The target is ferrous iron transport protein A from Oscillospiraceae: MSLISLNTLAVGEKAYVSKLGFGAKDRRRMQDIGLIDGTRVECLGKAISGDPAAYLIRGAVIALRSEDAAKIAVSKI

The starting antibody Fv, numbered sequentially along each chain, is: VH: QVQLQESGGGLVQPRGSLKLSCAASGFTFSDYFMNWVRQAPGKGLEWVARIRDKDDDYATYYADSVRDRFTISRDDSQSMLYLQMNNLKTEDTGIYYCVRLTREGYFDYWGQGTTLTVSS VL: DIQLTQSPSSLAVSAGEKVTMNCKSSQNLNVPGVDVNVLAWYRQKPGQSPKLLIYWASTRASGVPDRFTGSGSGTDFTLTISSVQAEDLAVYYCKQWLSGTTFGGGTKLEIK

Co-folded model of the target and the binder:
Amino acid sequence: MSLISLNTLAVGEKAYVSKLGFGAKDRRRMQDIGLIDGTRVECLGKAISGDPAAYLIRGAVIALRSEDAAKIAVSKI
Amino acid sequence: QVQLQESGGGLVQPRGSLKLSCAASGFTFSDYFMNWVRQAPGKGLEWVARIRDKDDDYATYYADSVRDRFTISRDDSQSMLYLQMNNLKTEDTGIYYCVRLTREGYFDYWGQGTTLTVSS
Amino acid sequence: DIQLTQSPSSLAVSAGEKVTMNCKSSQNLNVPGVDVNVLAWYRQKPGQSPKLLIYWASTRASGVPDRFTGSGSGTDFTLTISSVQAEDLAVYYCKQWLSGTTFGGGTKLEIK
């Protein structure tokens, strides 16, 4: 198992959320969309510009900007 | 309230086989990745094997020192973890711990251990 | 492979003294962008199994007394016991899980 930043997860790859690197306000917002420690995520696709990327999180498709995804440590599957 | 209880250790001759068991209680076993960690007499800790959950098709991982000799498995309906050990060597001697892995990646609960001795 | 080197290998102190022990990693354990260090500390009392003390380098596990403090970042980490108690007689292990799973060799703490 390897820990990486979520923005480096390639399309089709899966991981578990290990740690959020946000301050209290932004952490709350990310947790509200389902980014809770231990949550499974899958990278579904990346925009042509490379930003944002689409992730499957708790059954919902969520777009995250690269700068936000970079603050999420994940354990790659 | 989390409890992990290993069993099945004993004395085995080199090249022999033995199967360890671990009974889990006090948590939803099927939600957790499970591991075996061992400790040779008077030595430090060595990770041995990991098994993931159903969502990951029960994927397994092994330390190089045991690859192709040991098989980790689980029975979620009975909350049991297993370690089948084949072609045992004297360097496999030690205490074997059943260990729960959080999805964040650290070990949060350990069993009391069961002792394997591989000796002629 | 990431190697963890603990120092000292053993030490003895009197009850009530402050103890510091170190864990050095062959590679940086910080996850870029997240600023989290992928290191844990475990305590193993004589005849017992290991118990989690600290994870993410500095977060105390539930039920761990606040005399135990984890600190450090990158490659250098420290476990500090601010006032050692008799029950702290144990071997202490660090563990990384950034890449694979490896333990340090341990630091044995004895109480005079």

All structures and binding outcomes here are computed predictions, and none comes from an assay.

The first trial is VL Gly33Leu + VL Leu98Val. Gly33, in CDR-L1, grazes target Ala70 and Lys71, while Leu98, in CDR-L3, rests against target Leu3 and shares a backbone hydrogen bond with it. In the modelling, the pair appears to compromise binding severely. No reliable bound arrangement emerges, and either replacement could be responsible.

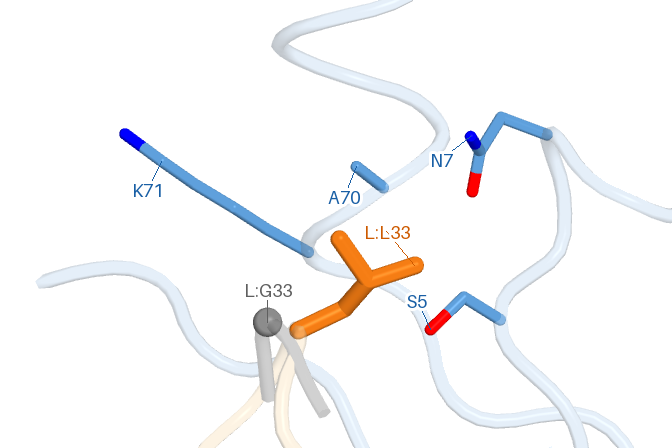
VL Gly33Leu, overlaid on the parent pose near target Ala70 and Lys71, with the old side chain gray, the new one orange and target residues blue. Only one of the repeated predictions is pictured each time, with dashes for its possible hydrogen bonds; the text goes by what most predictions agree on, which may be fewer bonds.

VH Gly105Tyr changes a CDR-H3 residue that has no lasting contact with the target. For predicted binding, it is very harmful. The complex becomes uncertain, perhaps because the loop needs glycine's flexibility or has no room for a ring.

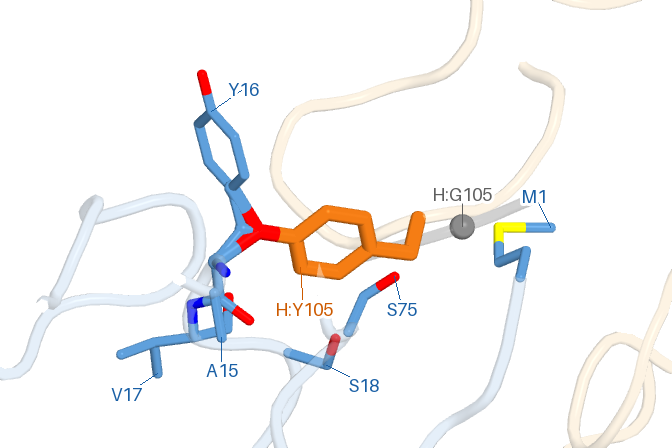
VH Gly105Tyr with target Met1, Tyr16 and Ser18.

VL Trp97Met + VL Leu98Asp alters CDR-L3, where Trp97 brushes target Met1 and Leu3 and Leu98 lies against Leu3. The mutant is predicted to bind far less avidly than the parent sequence. Its placement is unresolved. A carboxylate beside the nonpolar Leu3 is a plausible cost, though losing the tryptophan may also matter.

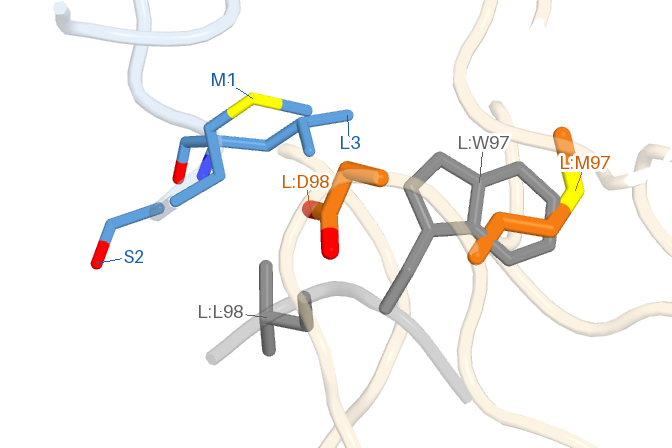
VL Trp97Met + VL Leu98Asp, overlaid on the parent pose beside target Met1, Ser2 and Leu3.

VL Trp56Tyr + VL Trp97Leu replaces that same Trp97 along with Trp56 of CDR-L2, which covers target Leu3, Ser18 and Lys19. One would expect this variant to bind much more weakly than the parent sequence. It finds no dependable pose. Both new side chains are smaller, so together they may leave Leu3 poorly covered.

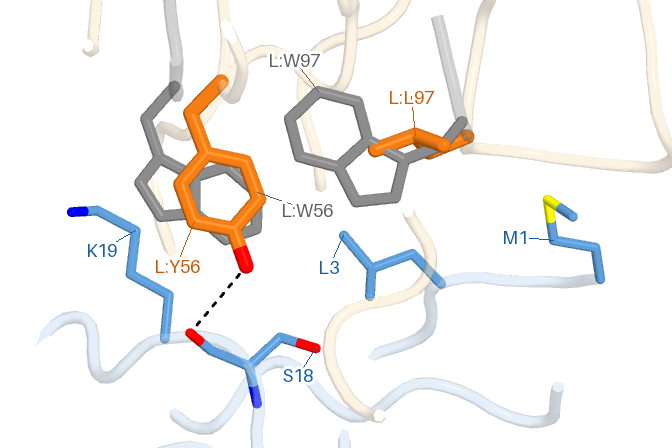
VL Trp56Tyr + VL Trp97Leu with target Met1, Leu3, Ser18 and Lys19.

VH Arg103Glu reverses the charge of a CDR-H3 residue lying against target Tyr16 and Gly38. The variant probably binds far worse, according to the prediction. No clear complex forms in the model. Glutamate offers less reach across the tyrosine ring and may be repelled by nearby target Asp37.

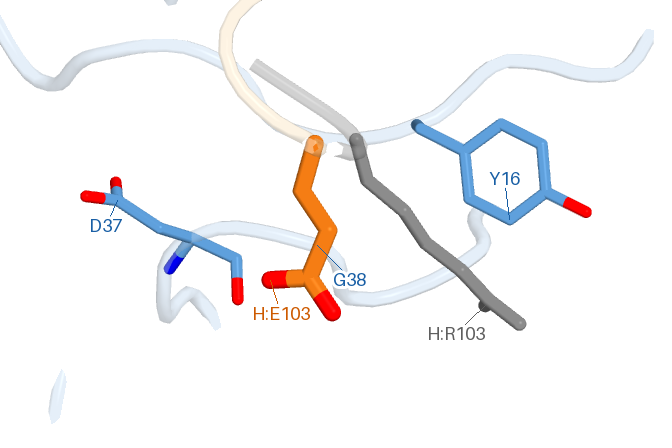
VH Arg103Glu with target Tyr16, Asp37 and Gly38.

VH Gly105Thr + VL Val31Phe combines the noncontacting glycine with a CDR-L1 valine that touches target Leu3. The computed classification is strongly affinity-reducing. The docking is again uncertain. The result fits a need for glycine at VH 105, but phenylalanine could equally be crowding Leu3.

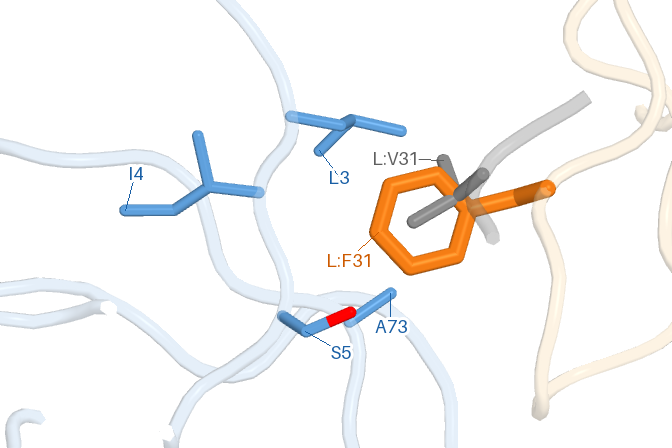
VL Val31Phe with target Leu3, Ile4, Ser5 and Ala73.

VL Val36Ile adds one methyl group to a CDR-L1 residue that leans on target Lys19. In the modelling, it appears to compromise binding. There is no trustworthy pose to explain why, though a cost from so small an addition suggests a snug fit.

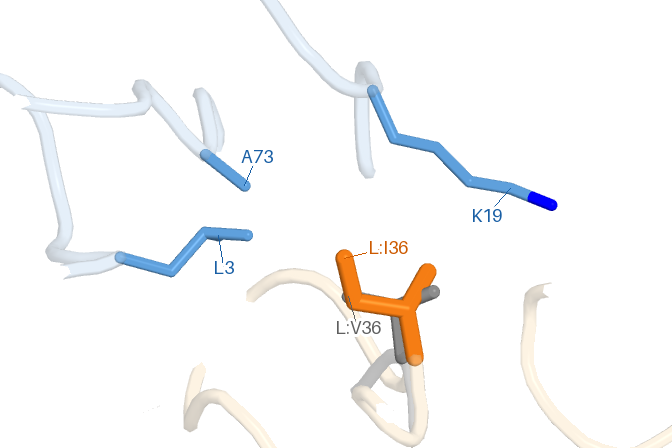
VL Val36Ile with target Leu3, Lys19 and Ala73.

VH Phe33Leu + VH Glu104Ser changes CDR-H1, where Phe33 meets target Tyr16, and CDR-H3, where Glu104 touches target Ser18 and Asp37. For predicted binding, the pair is beneficial, and it becomes the parent sequence. Ser104 nestles against Ser18 and hydrogen-bonds to its backbone, while Leu33 makes no steady contact. Target Tyr16 gains packing from VH Arg52 and a hydrogen bond from VH Arg103. Removing a negative charge beside Asp37 likely helps, although the two replacements cannot be separated.

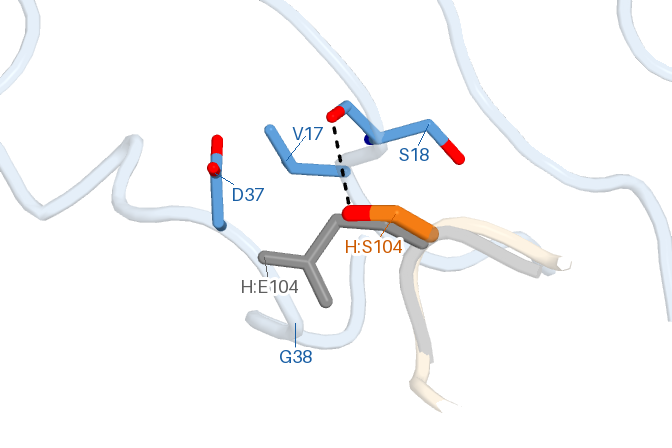
VH Glu104Ser with target Ser18, Asp37 and Gly38.

VH Asp55Asn neutralizes a CDR-H2 residue whose backbone hydrogen-bonds to target Arg40. The mutant is predicted to bind about as avidly as the parent sequence, which is retained. Asparagine keeps the bond, as is reasonable for a contact made through the main chain.

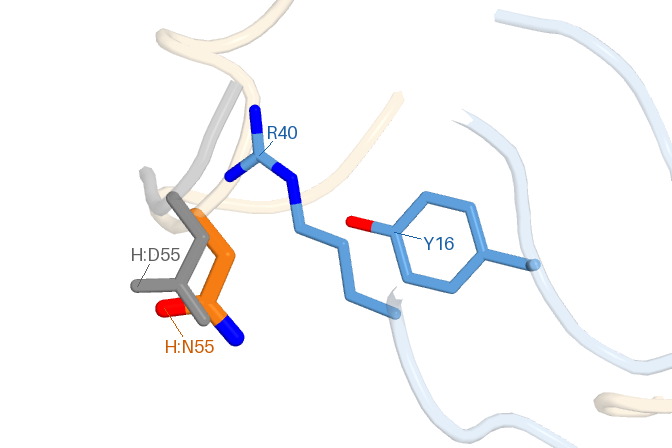
VH Asp55Asn with target Tyr16 and Arg40.

VH Ser104Phe replaces the serine bonded to the backbone of target Ser18. One would expect the variant to bind far more weakly than the parent sequence. No credible pose remains. Phenylalanine cannot make that side-chain hydrogen bond and is probably too bulky for a site that accommodates serine and glutamate.

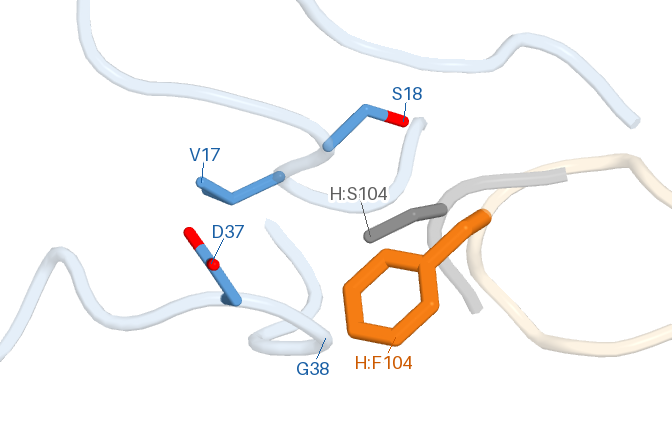
VH Ser104Phe with target Ser18, Asp37 and Gly38.

VL Gly33Leu now comes alone, at the glycine that skims target Ala70 and Lys71. This variant is predicted to bind much worse. The model cannot place it with confidence. Leucine may clash with the target or distort CDR-L1, and it could account for the first trial's result without any contribution from VL Leu98Val.

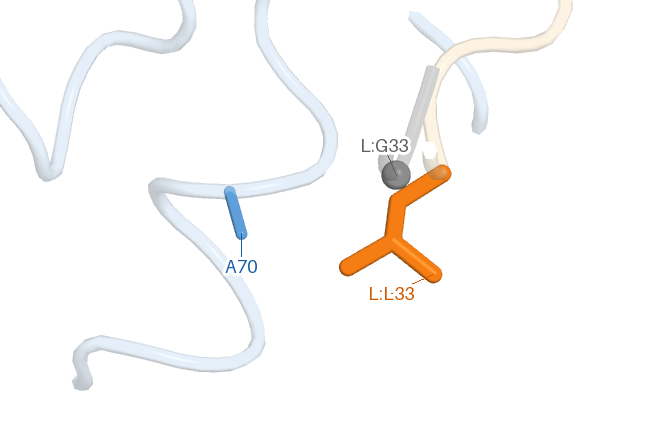
VL Gly33Leu near target Ala70.

VL Val34Tyr + VL Trp56Glu changes the CDR-L1 valine seated on target Lys71, Ile72 and Ala73, and the tryptophan over target Leu3, Ser18 and Lys19. The computed classification is strongly affinity-reducing. The binding geometry is undetermined. Tyrosine may overfill the valine's site, and glutamate gives up a broad nonpolar face, but neither is tested alone.

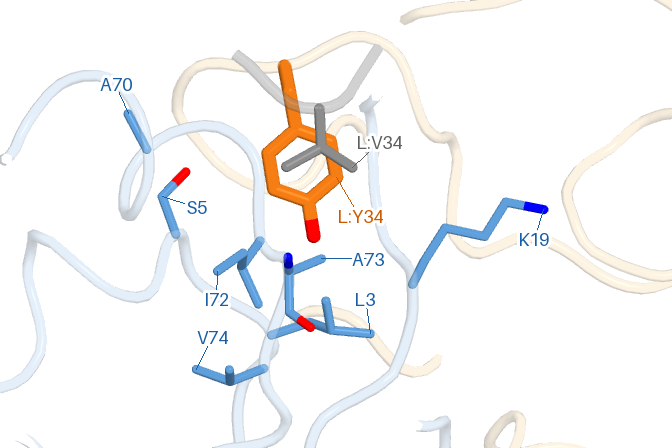
VL Val34Tyr, overlaid on the parent pose near target Lys19, Ala70, Ile72 and Ala73.

VH Asp56Phe + VL Val38Ala touches both chains. Asp56, in CDR-H2, hydrogen-bonds to target Tyr16, contacts Tyr16 and Ile77, and forms a salt bridge with Arg40, while Val38, in CDR-L1, contacts target Leu3. In the modelling, the pair appears to boost binding, and it is carried forward. Phe56 lies against target Lys14 and Tyr16, and Ala38 only grazes Leu3.

The neighbors shift too. VH Leu33 reaches target Ile77, and the backbone bond of VH Asp55 moves from Arg40 to Lys14. VH Arg52 leaves Tyr16 and bonds to the Lys76 backbone, while VH Arg50 loses Met1. Aromatic packing may outweigh the lost polar contacts, though the alanine could share the credit.

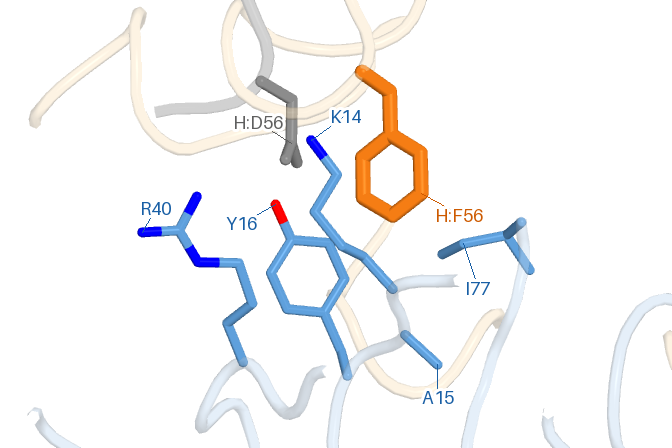
VH Asp56Phe with target Lys14, Tyr16, Arg40 and Ile77.

VL Pro32Thr alters a CDR-L1 residue that only brushes target Ser5 and Ala70. For predicted binding, it is essentially inconsequential, and the parent sequence stays. Threonine makes the same faint contacts, suggesting that the proline ring is not essential here.

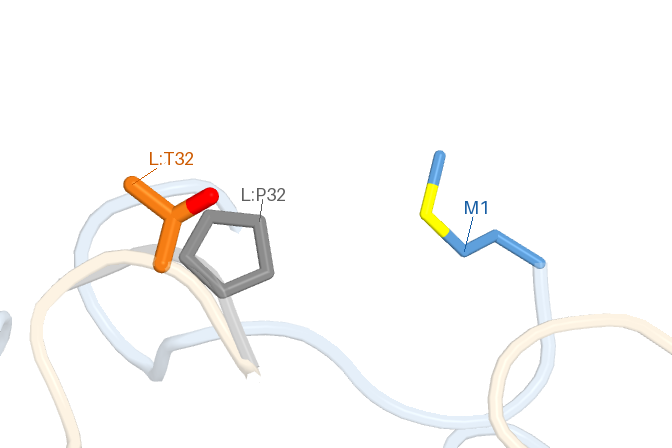
VL Pro32Thr with target Met1.

VL Trp56Gln + VL Ser99Met replaces the tryptophan covering target Leu3, Ser18 and Lys19, and a CDR-L3 serine glancing off target Met1 and Ser2. The mutant is predicted to bind far less avidly than the parent sequence. Gln56 hydrogen-bonds to Ser18 but loses the tryptophan's packing, and Met99 scarcely reaches Met1. Target Met1 and Ser5 gain contacts elsewhere, while VH Arg52 loses its bond to Lys76. One hydrogen bond seems a poor exchange for the indole surface, although methionine may contribute to the loss.

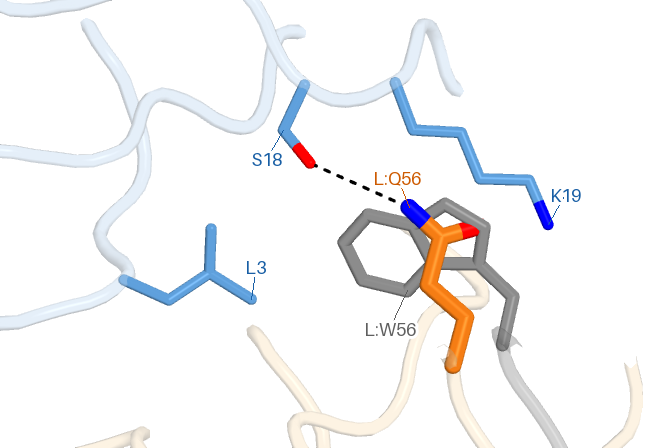
VL Trp56Gln with target Leu3, Ser18 and Lys19.

VH Arg52Ala trims a CDR-H2 arginine that rests on target Ile77 and hydrogen-bonds to the backbones of Lys76 and Ile77. One would expect the variant to bind far more tightly than the parent sequence, which it replaces. Ala52 hardly touches Ile77, and VH Asp55 loses a salt bridge to target Arg40. However, VH Asp53 now meets target Tyr16, VH Phe56 extends to Ala15, and VH Arg50 regains Met1. Removing the long side chain probably lets the loop settle more favorably against the target.

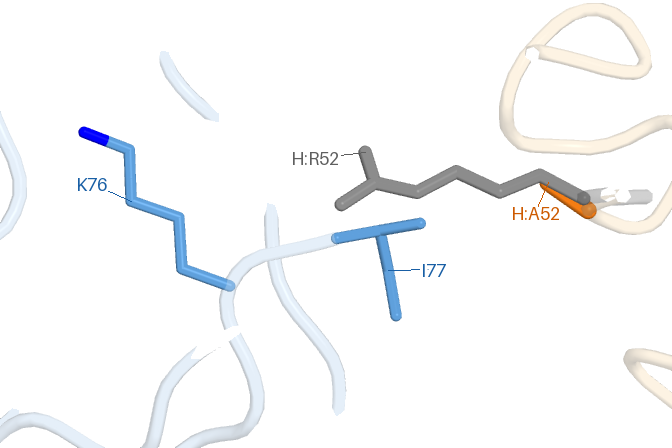
VH Arg52Ala with target Lys76 and Ile77.

The best design carries VH Phe33Leu + VH Arg52Ala + VH Asp56Phe + VH Glu104Ser + VL Val38Ala. It has a confidently modelled interface and is predicted to bind far better than the starting Fv.

Its sequence is: VH: QVQLQESGGGLVQPRGSLKLSCAASGFTFSDYLMNWVRQAPGKGLEWVARIADKDFDYATYYADSVRDRFTISRDDSQSMLYLQMNNLKTEDTGIYYCVRLTRSGYFDYWGQGTTLTVSS VL: DIQLTQSPSSLAVSAGEKVTMNCKSSQNLNVPGVDVNALAWYRQKPGQSPKLLIYWASTRASGVPDRFTGSGSGTDFTLTISSVQAEDLAVYYCKQWLSGTTFGGGTKLEIK

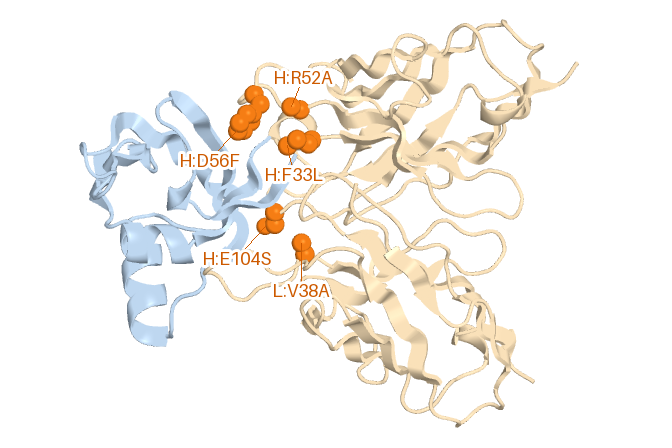
The final complex, with the target pale blue, the binder pale orange and side chains that differ from the start as orange spheres.

The predictions favor a heavy chain that surrounds target Tyr16, with an aromatic ring at VH 56, arginine at VH 103, and hydrogen bonds from VH Asp53 and Asp55. A small residue at VH 52 appears to help this arrangement, while a small hydroxyl side chain at VH 104 suits the backbone of target Ser18.

In the light chain, they favor nonpolar cover for target Leu3 and Lys19, including tryptophans at VL 56 and 97, although these were only ever replaced alongside other residues. Compact valines fit at VL 31, 34 and 36, and the backbones of VL Leu98 and Gly100 hold target Leu3 and Met1.

The predictions argue against acidic side chains near target Asp37, a bulky ring at VH 104, enlarging VL Val36, and large side chains in place of VH Gly105 or VL Gly33. Those two glycines show that a residue with almost no target contact can still be hard to replace.